# Mutations in a minibinder against a CysO-cysteine peptidase

The starting design was a 72-residue minibinder whose two helices lay against a helix and neighbouring loops of the target, a CysO-cysteine peptidase from Chloroflexota. All structures and effects on binding were obtained by computation, and none was measured.

Target sequence: MGHLDPETEPLDLTVEGARRILAHVQAEWPLEACGLLGGIGRRVLAVYPTRNELASPVRYRVHPEDLIRVIQELERQGWELVGIYHSHPHGPPAPSATDVAEAYYPEAVYVIAAPVHGEWRLRAFRIASGAVREVPIRLVE

Starting design: SSAEAEAEIERLRAKKREILRMMSDVLAVSQDPDASDEERAEARAFLAELFPHIRRLDEERRRIRELRRRLQ

Co-folded model of the target and the binder:
């Protein structure tokens, strides 16, 4: 664990956290769902589903009220914004050019939920300086 | 020094909390159905200008933490 490249250090996500993300993205289909992941380092301690201000099947924007509320909660907890998730209801299971251009939180892990062969899959990415690198997701109990 | 870095991190935290409180007030104006279209648009524009400030504070705190780690 301590020998991993920090750039590729896994995102630790609980089975319950993953289930919560997937339930949210399925409930919003065919619209893009989005939300925030709070915690410490690469360990997700809470999943915060948010509204998509755009109500769109092809774009997302975390609703400003939800974004402000979650950031305030993270500050109160002493936590960080570990990640940001959204769904691609029609694929692809990777960041779009818009996702790359609007990745304003380079230290956060961007999690994409998308259907692959009829099943929702989660994939995680670091997006910084226009570069995209996939990050392993480690499901923990 | 590590003490100086921690003091600066705390100052930035306090400033972030102040800006977040202001953002909540501005957001309320941007969503007020009794406000004019112009007032809501101005509030939205102001709010959009404040998010980069929050991100810049977070980046600065991260930079100071990195420096603190190297001093240890």
């Amino acid at each position: 664990m301590g020998h991993l490249d920090p750039e590729t250090e896994p995102l630790d996500l609980t089975v319950e956290g993953a289930r919560r993300i997937l339930a949210h993205v399925q409930a919003e289909w065919p619209l893009e769902a989005c939300g925030l992941l709070g915690g410490i380092g690469r360990r997700v301690l809470a999943v915060y589903p948010t509204r998509n201000e755009l109500a769109s099947p092809v774009r997302y924007r975390v609703h400003p009220e939800d974004l402000i509320r979650v950031i305030q909660e993270l500050e109160r907890q002493g936590w960080e914004l570990v990640g940001i998730y959204h769904s691609h209801p029609h694929g692809p299971p990777a960041p779009s050019a818009t996702d790359v251009a609007e990745a304003y939180y380079p230290e956060a892990v961007y999690v994409i939920a998308a259907p692959v062969h009829g099943e929702w899959r989660l994939r995680a990415f670091r997006i910084a300086s226009g570069a995209v690198r996939e990050v392993p997701i480690r499901l923990v109990e | 020094s590590s003490a100086e870095a921690e003091a600066e991190i705390e100052r930035l935290r306090a400033k972030k909390r102040e800006i977040l409180r202001m953002m909540s007030d501005v957001l309320a104006v941007s969503q007020d159905p009794d406000a004019s279209d112009e007032e809501r648009a101005e509030a939205r524009a102001f709010l959009a200008e404040l998010f980069p400030h929050i991100r810049r504070l977070d980046e600065e705190r991260r930079r100071i933490r990195e420096l603190r780690r190297r001093l240890q």

On binder helix 1, Leu20, Met23 and Leu27 covered the target helix from Pro64 to Gln72, including its hydrophobic Ile68 and Ile71. From helix 2, Phe51 met target Leu67 and Ile68, while Arg55 and Arg62 reached the target loop bearing Tyr104, Tyr105 and Glu107. Binder Lys16 and Arg61 formed salt bridges with target Glu75.

Each mutant was built on and compared with the reference, meaning the best design up to that point, initially the starting design. Residues below belong to the binder unless assigned to the target.

(1) Leu20→Val + Arg61→Lys shortened a leucine resting on target Ile71 and Gln72 and an arginine paired with target Glu75. The mutations were predicted to impair binding severely, and the starting design remained the reference. The mutant could not be placed reliably on the target. Both substitutions kept the general chemistry, so lost reach is a possible cause.

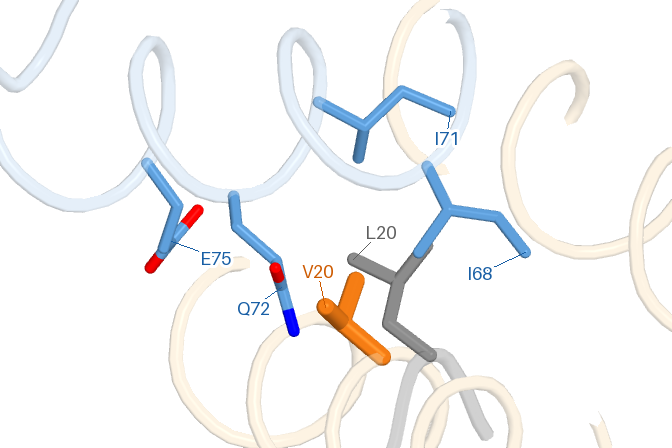
Leu20→Val near target Ile68, Ile71, Gln72 and Glu75, with the old side chain in gray, the new one in orange and target residues in blue. Throughout, dashed lines are the polar contacts of just the one model drawn; the text goes by what most predictions agree on, which may be fewer bonds.

(2) Ser24→Leu + Arg56→Gln replaced a serine hydrogen-bonded to target Gln72 and an arginine with no stable target contact. This pair was predicted to improve binding greatly, and the mutant became the reference. Leu24 lay against target Ile68 and Arg69, while Leu27 lost its contact with that isoleucine and Gln56 stayed off the interface. Covering nonpolar surface probably outweighed the lost hydrogen bond, and leucine also favours a helix more than serine does, although the two mutations were not separated.

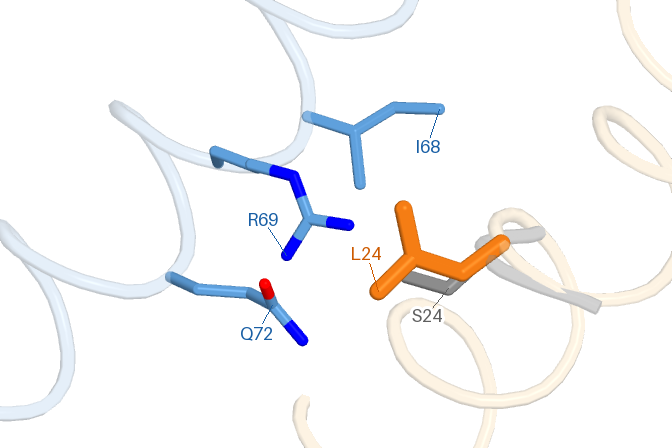
Ser24→Leu beside target Ile68, Arg69 and Gln72.

(3) Leu20→Asp + Arg62→Trp altered the contact with target Ile71 and Gln72 and the contact with target Glu107, respectively. A large impairment of binding was predicted, and no dependable complex emerged. Burying a carboxylate against isoleucine would be costly, and tryptophan cannot complement a glutamate's charge, so either mutation could have been responsible.

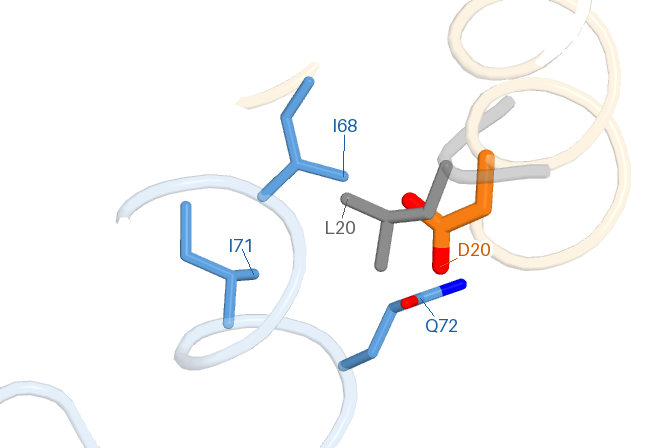
Leu20→Asp, superimposed on the reference pose, with target Ile68, Ile71 and Gln72.

(4) Arg55→Met + Arg61→Tyr exchanged the arginine lying on target Tyr104 and Tyr105 and the one bridging to target Glu75. The combination was predicted to impair binding strongly. Met55 held only target Tyr105, and Tyr61 merely grazed target Gly78 and Glu80. Arg13 and Arg17 engaged target Glu75, but Lys16 lost its salt bridge there, and Leu24 left target Arg69. The new interactions apparently did not make up for the old ones.

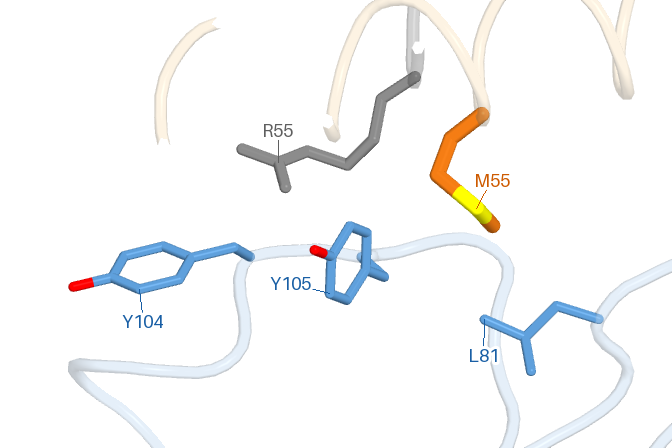
Arg55→Met with target Leu81, Tyr104 and Tyr105.

(5) In Leu20→Ile + Arg55→Ser, the original residues touched target Ile71 and Gln72, and target Tyr104 and Tyr105, respectively. Predicted binding was greatly impaired. Ile20 kept the leucine's partners, whereas Ser55 retained only target Tyr105. Leu24 and Arg62 lost their contacts with target Arg69 and Glu107, although others formed, including a salt bridge from Arg44 to target Glu53. As in mutant 4, a looser hold on the tyrosine loop may have contributed.

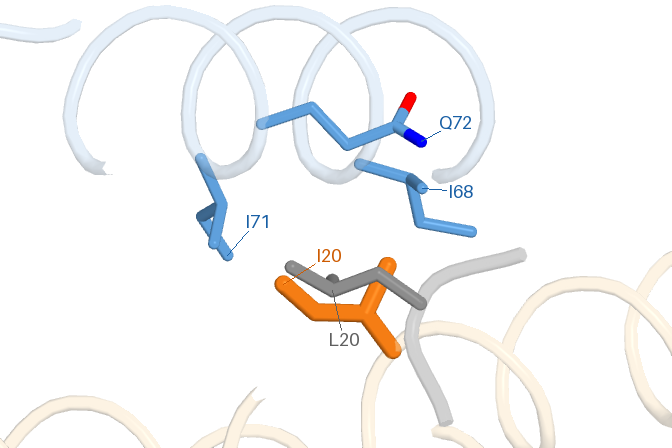
Leu20→Ile with target Ile68, Ile71 and Gln72.

(6) Arg21→Phe + Leu47→Lys changed two peripheral residues, the first brushing target Gln72 and the second target Pro64 and Ile68. The pair was predicted to impair binding severely. The mutant had no well-defined placement. A lysine charge beside the hydrophobic patch is a plausible cause, but an effect of Phe21 cannot be excluded.

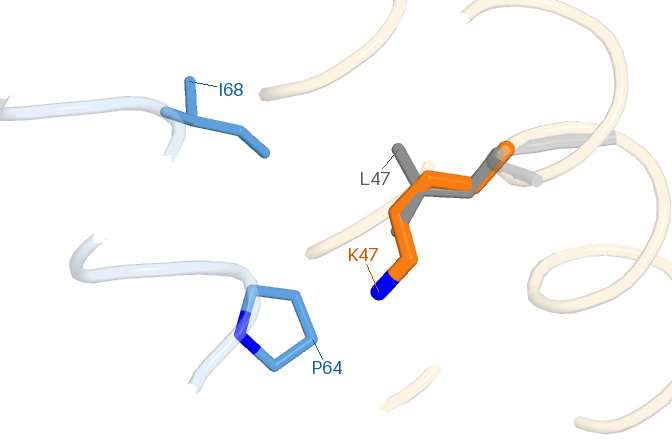
Leu47→Lys, overlaid on the reference pose, near target Pro64 and Ile68.

(7) Arg21→Pro + Arg62→His replaced the arginines that skimmed target Gln72 and rested on target Glu107. Binding was predicted to be heavily impaired, and the arrangement of the complex was uncertain. Proline lacks the backbone hydrogen-bond donor that a helix needs and may have distorted helix 1, while histidine offers less reach and charge than arginine.

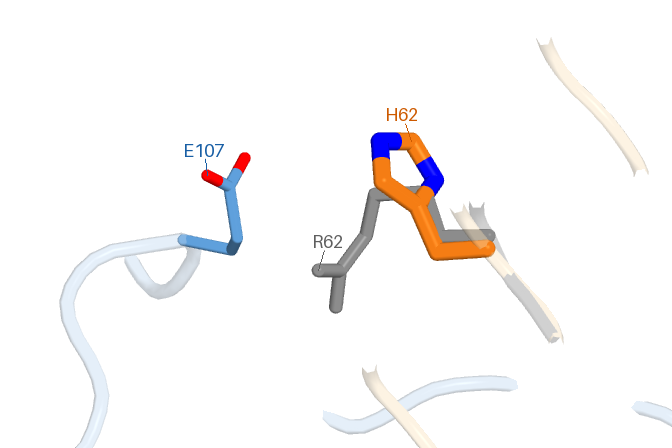
Arg62→His, placed on the reference pose, with target Glu107.

(8) Arg21→Tyr + Arg61→Tyr substituted a marginal neighbour of target Gln72 and a salt-bridge partner of target Glu75. These mutations were predicted to impair binding greatly, with no trustworthy placement to inspect. Tyr61 was shared with mutant 4, which suggests, without isolating it, a role for the arginine at that position.

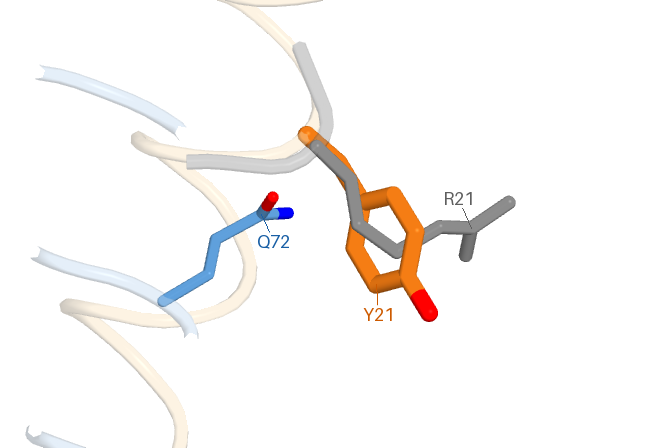
Arg21→Tyr, superimposed on the reference pose, with target Gln72.

(9) Lys16→Tyr + Met23→Tyr put aromatic rings in place of the lysine paired with target Glu75 and the methionine on target Ile68. The prediction was a severe impairment of binding. No reliable contacts could be assigned, but tyrosine cannot replace the salt bridge, and a rigid ring may have fitted poorly where flexible methionine had been.

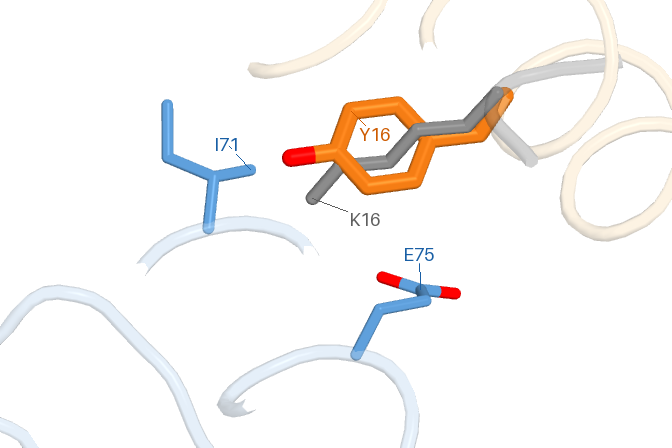
Lys16→Tyr, overlaid on the reference pose, with target Ile71 and Glu75.

(10) Arg21→Glu + Met22→Tyr involved one residue in light contact with target Gln72 and one with no persistent partner. The mutations were predicted to improve binding greatly and were carried forward in a new reference. Glu21 still only brushed target Gln72, and Tyr22 made no lasting contact, so the contacts did not explain the gain. Altered overall charge or helix stability might have played a part.

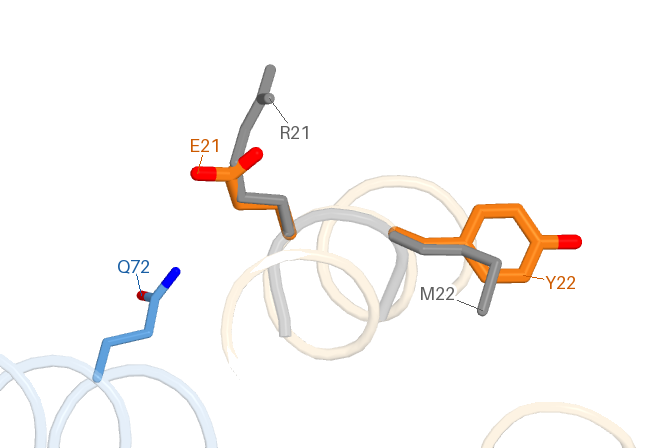
Arg21→Glu + Met22→Tyr with target Gln72.

(11) Leu24→Ser + Gln31→Glu reverted the leucine on target Ile68 and Arg69 and changed a glutamine lightly touching target His63 and Glu65. This was predicted to impair binding strongly. Ser24 regained its hydrogen bond to target Gln72, and Leu27 returned to target Ile68, while Glu31 sat near the like-charged target Glu65. The result agreed with a preference for leucine at position 24, though repulsion may also have mattered.

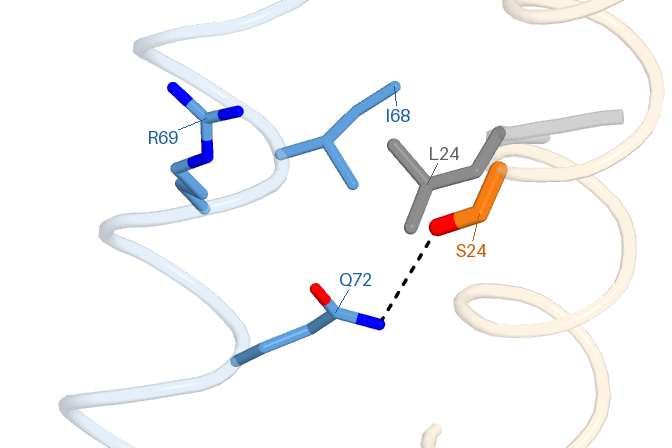
Leu24→Ser beside target Ile68, Arg69 and Gln72.

(12) Leu47→Phe + Arg62→Ala enlarged a residue at the edge of target Pro64 and Ile68 and truncated the one on target Glu107. Modelled binding was greatly impaired. Phe47 settled against target Pro64 and Ile68, but Phe51 lost that proline, Ala62 had no steady partner, and Arg55 left both target tyrosines. Extra packing on the target helix seemingly could not offset release of the loop.

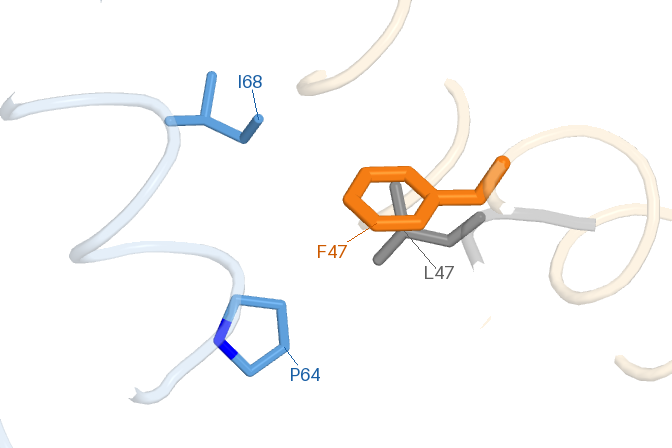
Leu47→Phe with target Pro64 and Ile68.

(13) Glu21→Lys + Arg62→Lys reversed a charge bordering target Gln72 and replaced the arginine against target Glu107. The pair was predicted to impair binding. Lys21 remained marginal, and Lys62 formed a salt bridge with target Glu107, so the contacts offered no clear explanation. Restoring positive charge at position 21 may have undone part of the gain in mutant 10.

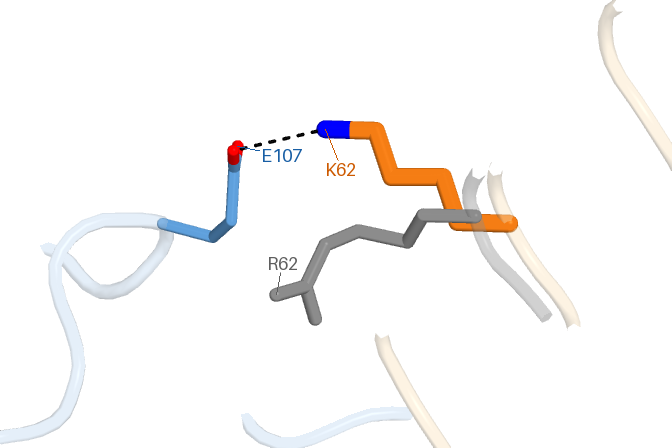
Arg62→Lys with target Glu107.

(14) Leu24→Thr + Arg44→Asn changed the leucine covering target Ile68 and Arg69 and an arginine without a stable contact. Binding was predicted to be impaired. Thr24 only skimmed target Ile68 and Gln72, and Asn44 stayed unengaged. Like serine, threonine was probably too small and polar to cover this surface.

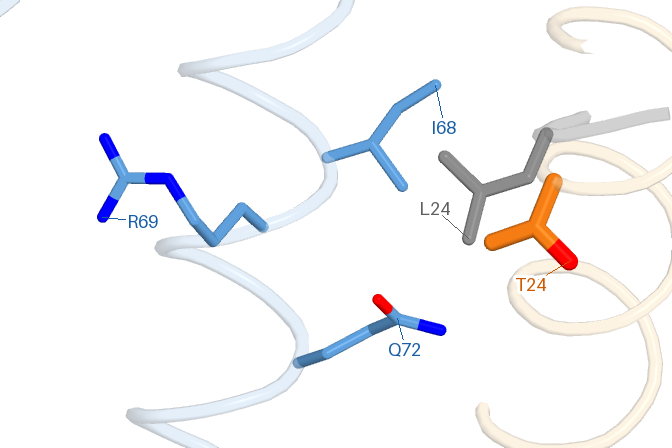
Leu24→Thr beside target Ile68, Arg69 and Gln72.

(15) Leu20→Met + Arg44→Ala lengthened the side chain on target Ile71 and Gln72 and trimmed one lacking a regular partner. The mutations were predicted to impair binding severely. Met20 kept both contacts and, along with Leu47, gained target Ile68, but Leu24 lost target Arg69, and Ala44 remained free. Leucine's shape may suit this site better than a longer, more flexible chain, even one that reaches more neighbours.

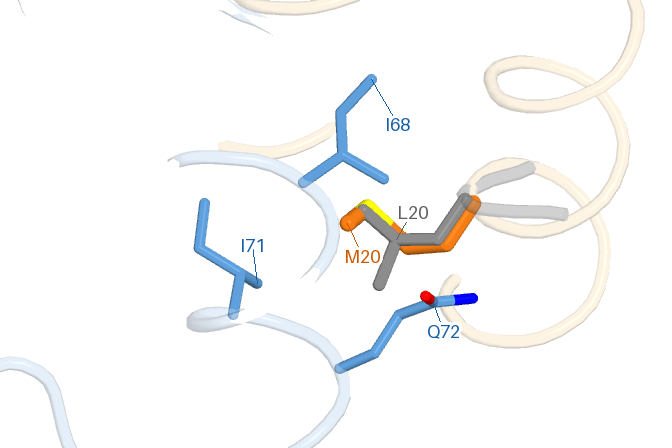
Leu20→Met with target Ile68, Ile71 and Gln72.

(16) Pro52→Ala + Ile54→Val altered two helix 2 residues, neither in sustained contact with the target. The pair was predicted to improve binding, and this mutant became the reference. Neither new residue gained a contact. Removing a proline may have steadied the helix between Phe51 and Arg55, although a contribution from Val54 is also possible.

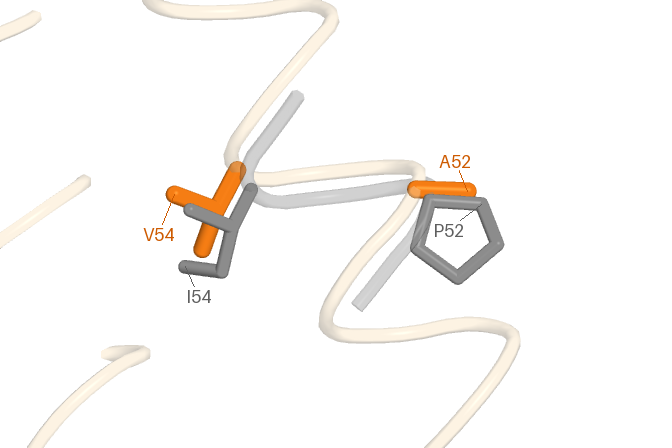
Pro52→Ala + Ile54→Val, with no target residue near enough to be drawn.

(17) Gln31→Arg + Asp58→Asn replaced a glutamine grazing target His63 and an aspartate close to the like-charged target Glu75. Together they were predicted to impair binding. Arg31 hydrogen-bonded to target His63, and neutral Asn58 lightly touched target Glu107. Both changes looked favourable locally, leaving the outcome unexplained.

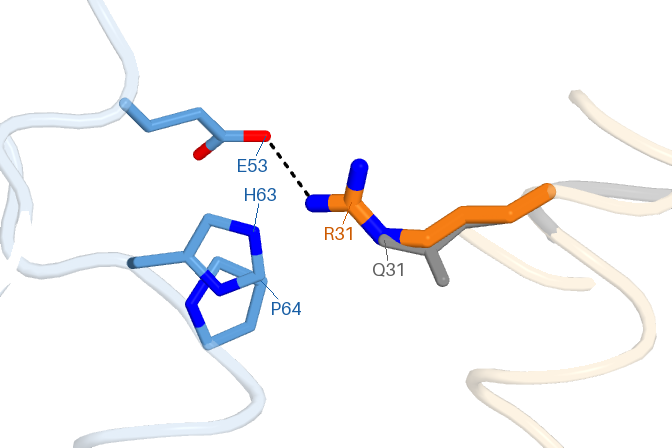
Gln31→Arg with target Glu53, His63 and Pro64.

(18) Met23→Phe + Phe51→Pro changed the methionine on target Ile68 and the ring spanning target Pro64, Leu67 and Ile68. A large impairment of binding was predicted. Phe23 retained target Ile68, but Pro51 lay against target Tyr104 and Tyr105, and Leu47 and Leu50 took over the ring's former partners. Leu27 lost target Pro64, and Arg55 lost target Tyr104. The rearrangement suggests that losing the ring and introducing proline shifted helix 2.

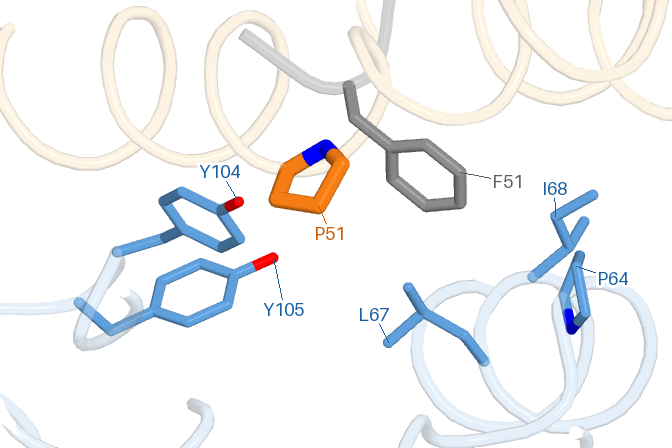
Phe51→Pro with target Pro64, Leu67, Ile68, Tyr104 and Tyr105.

The best design overall was mutant 16, which carried Arg21→Glu + Met22→Tyr + Ser24→Leu + Pro52→Ala + Ile54→Val + Arg56→Gln. It was predicted to bind far better than the starting design, and its interface was modelled with confidence.

Final design: SSAEAEAEIERLRAKKREILEYMLDVLAVSQDPDASDEERAEARAFLAELFAHVRQLDEERRRIRELRRRLQ

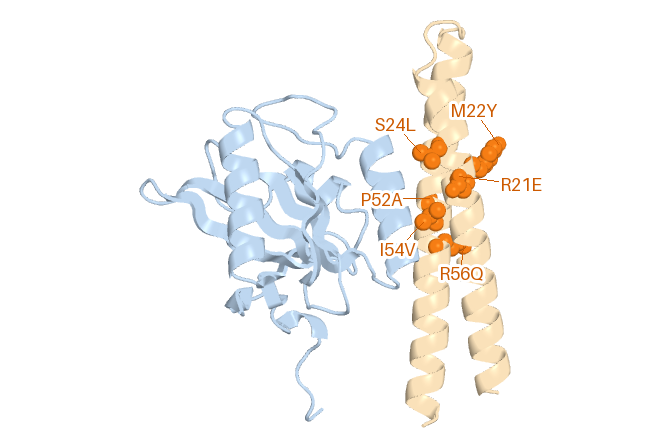
The final complex, with the target in pale blue, the binder in pale orange and side chains that differ from the start as orange spheres.

For this target, the predictions favour a hydrophobic binder face centred on target Ile68. It comprises Leu20 on target Ile71 and Gln72, Met23 on target Ile68, Leu24 on target Ile68 and Arg69, Leu27 on target Pro64 and Glu65, and aromatic Phe51 across target Pro64, Leu67 and Ile68. Around it they favour long, basic side chains: Arg13, Lys16 and Arg61 at target Glu75, Arg55 on target Tyr104 and Tyr105, and Arg62 at target Glu107. Outside the main contacts, they favour Glu21 with Tyr22 and Ala52 with Val54.

The predictions argue against small polar residues at position 24, replacement of Leu20 even by similar residues, new charges at the hydrophobic patch, loss of the flanking basic residues, and proline within either helix. Because the mutations came in pairs, each preference at a single position remains an inference.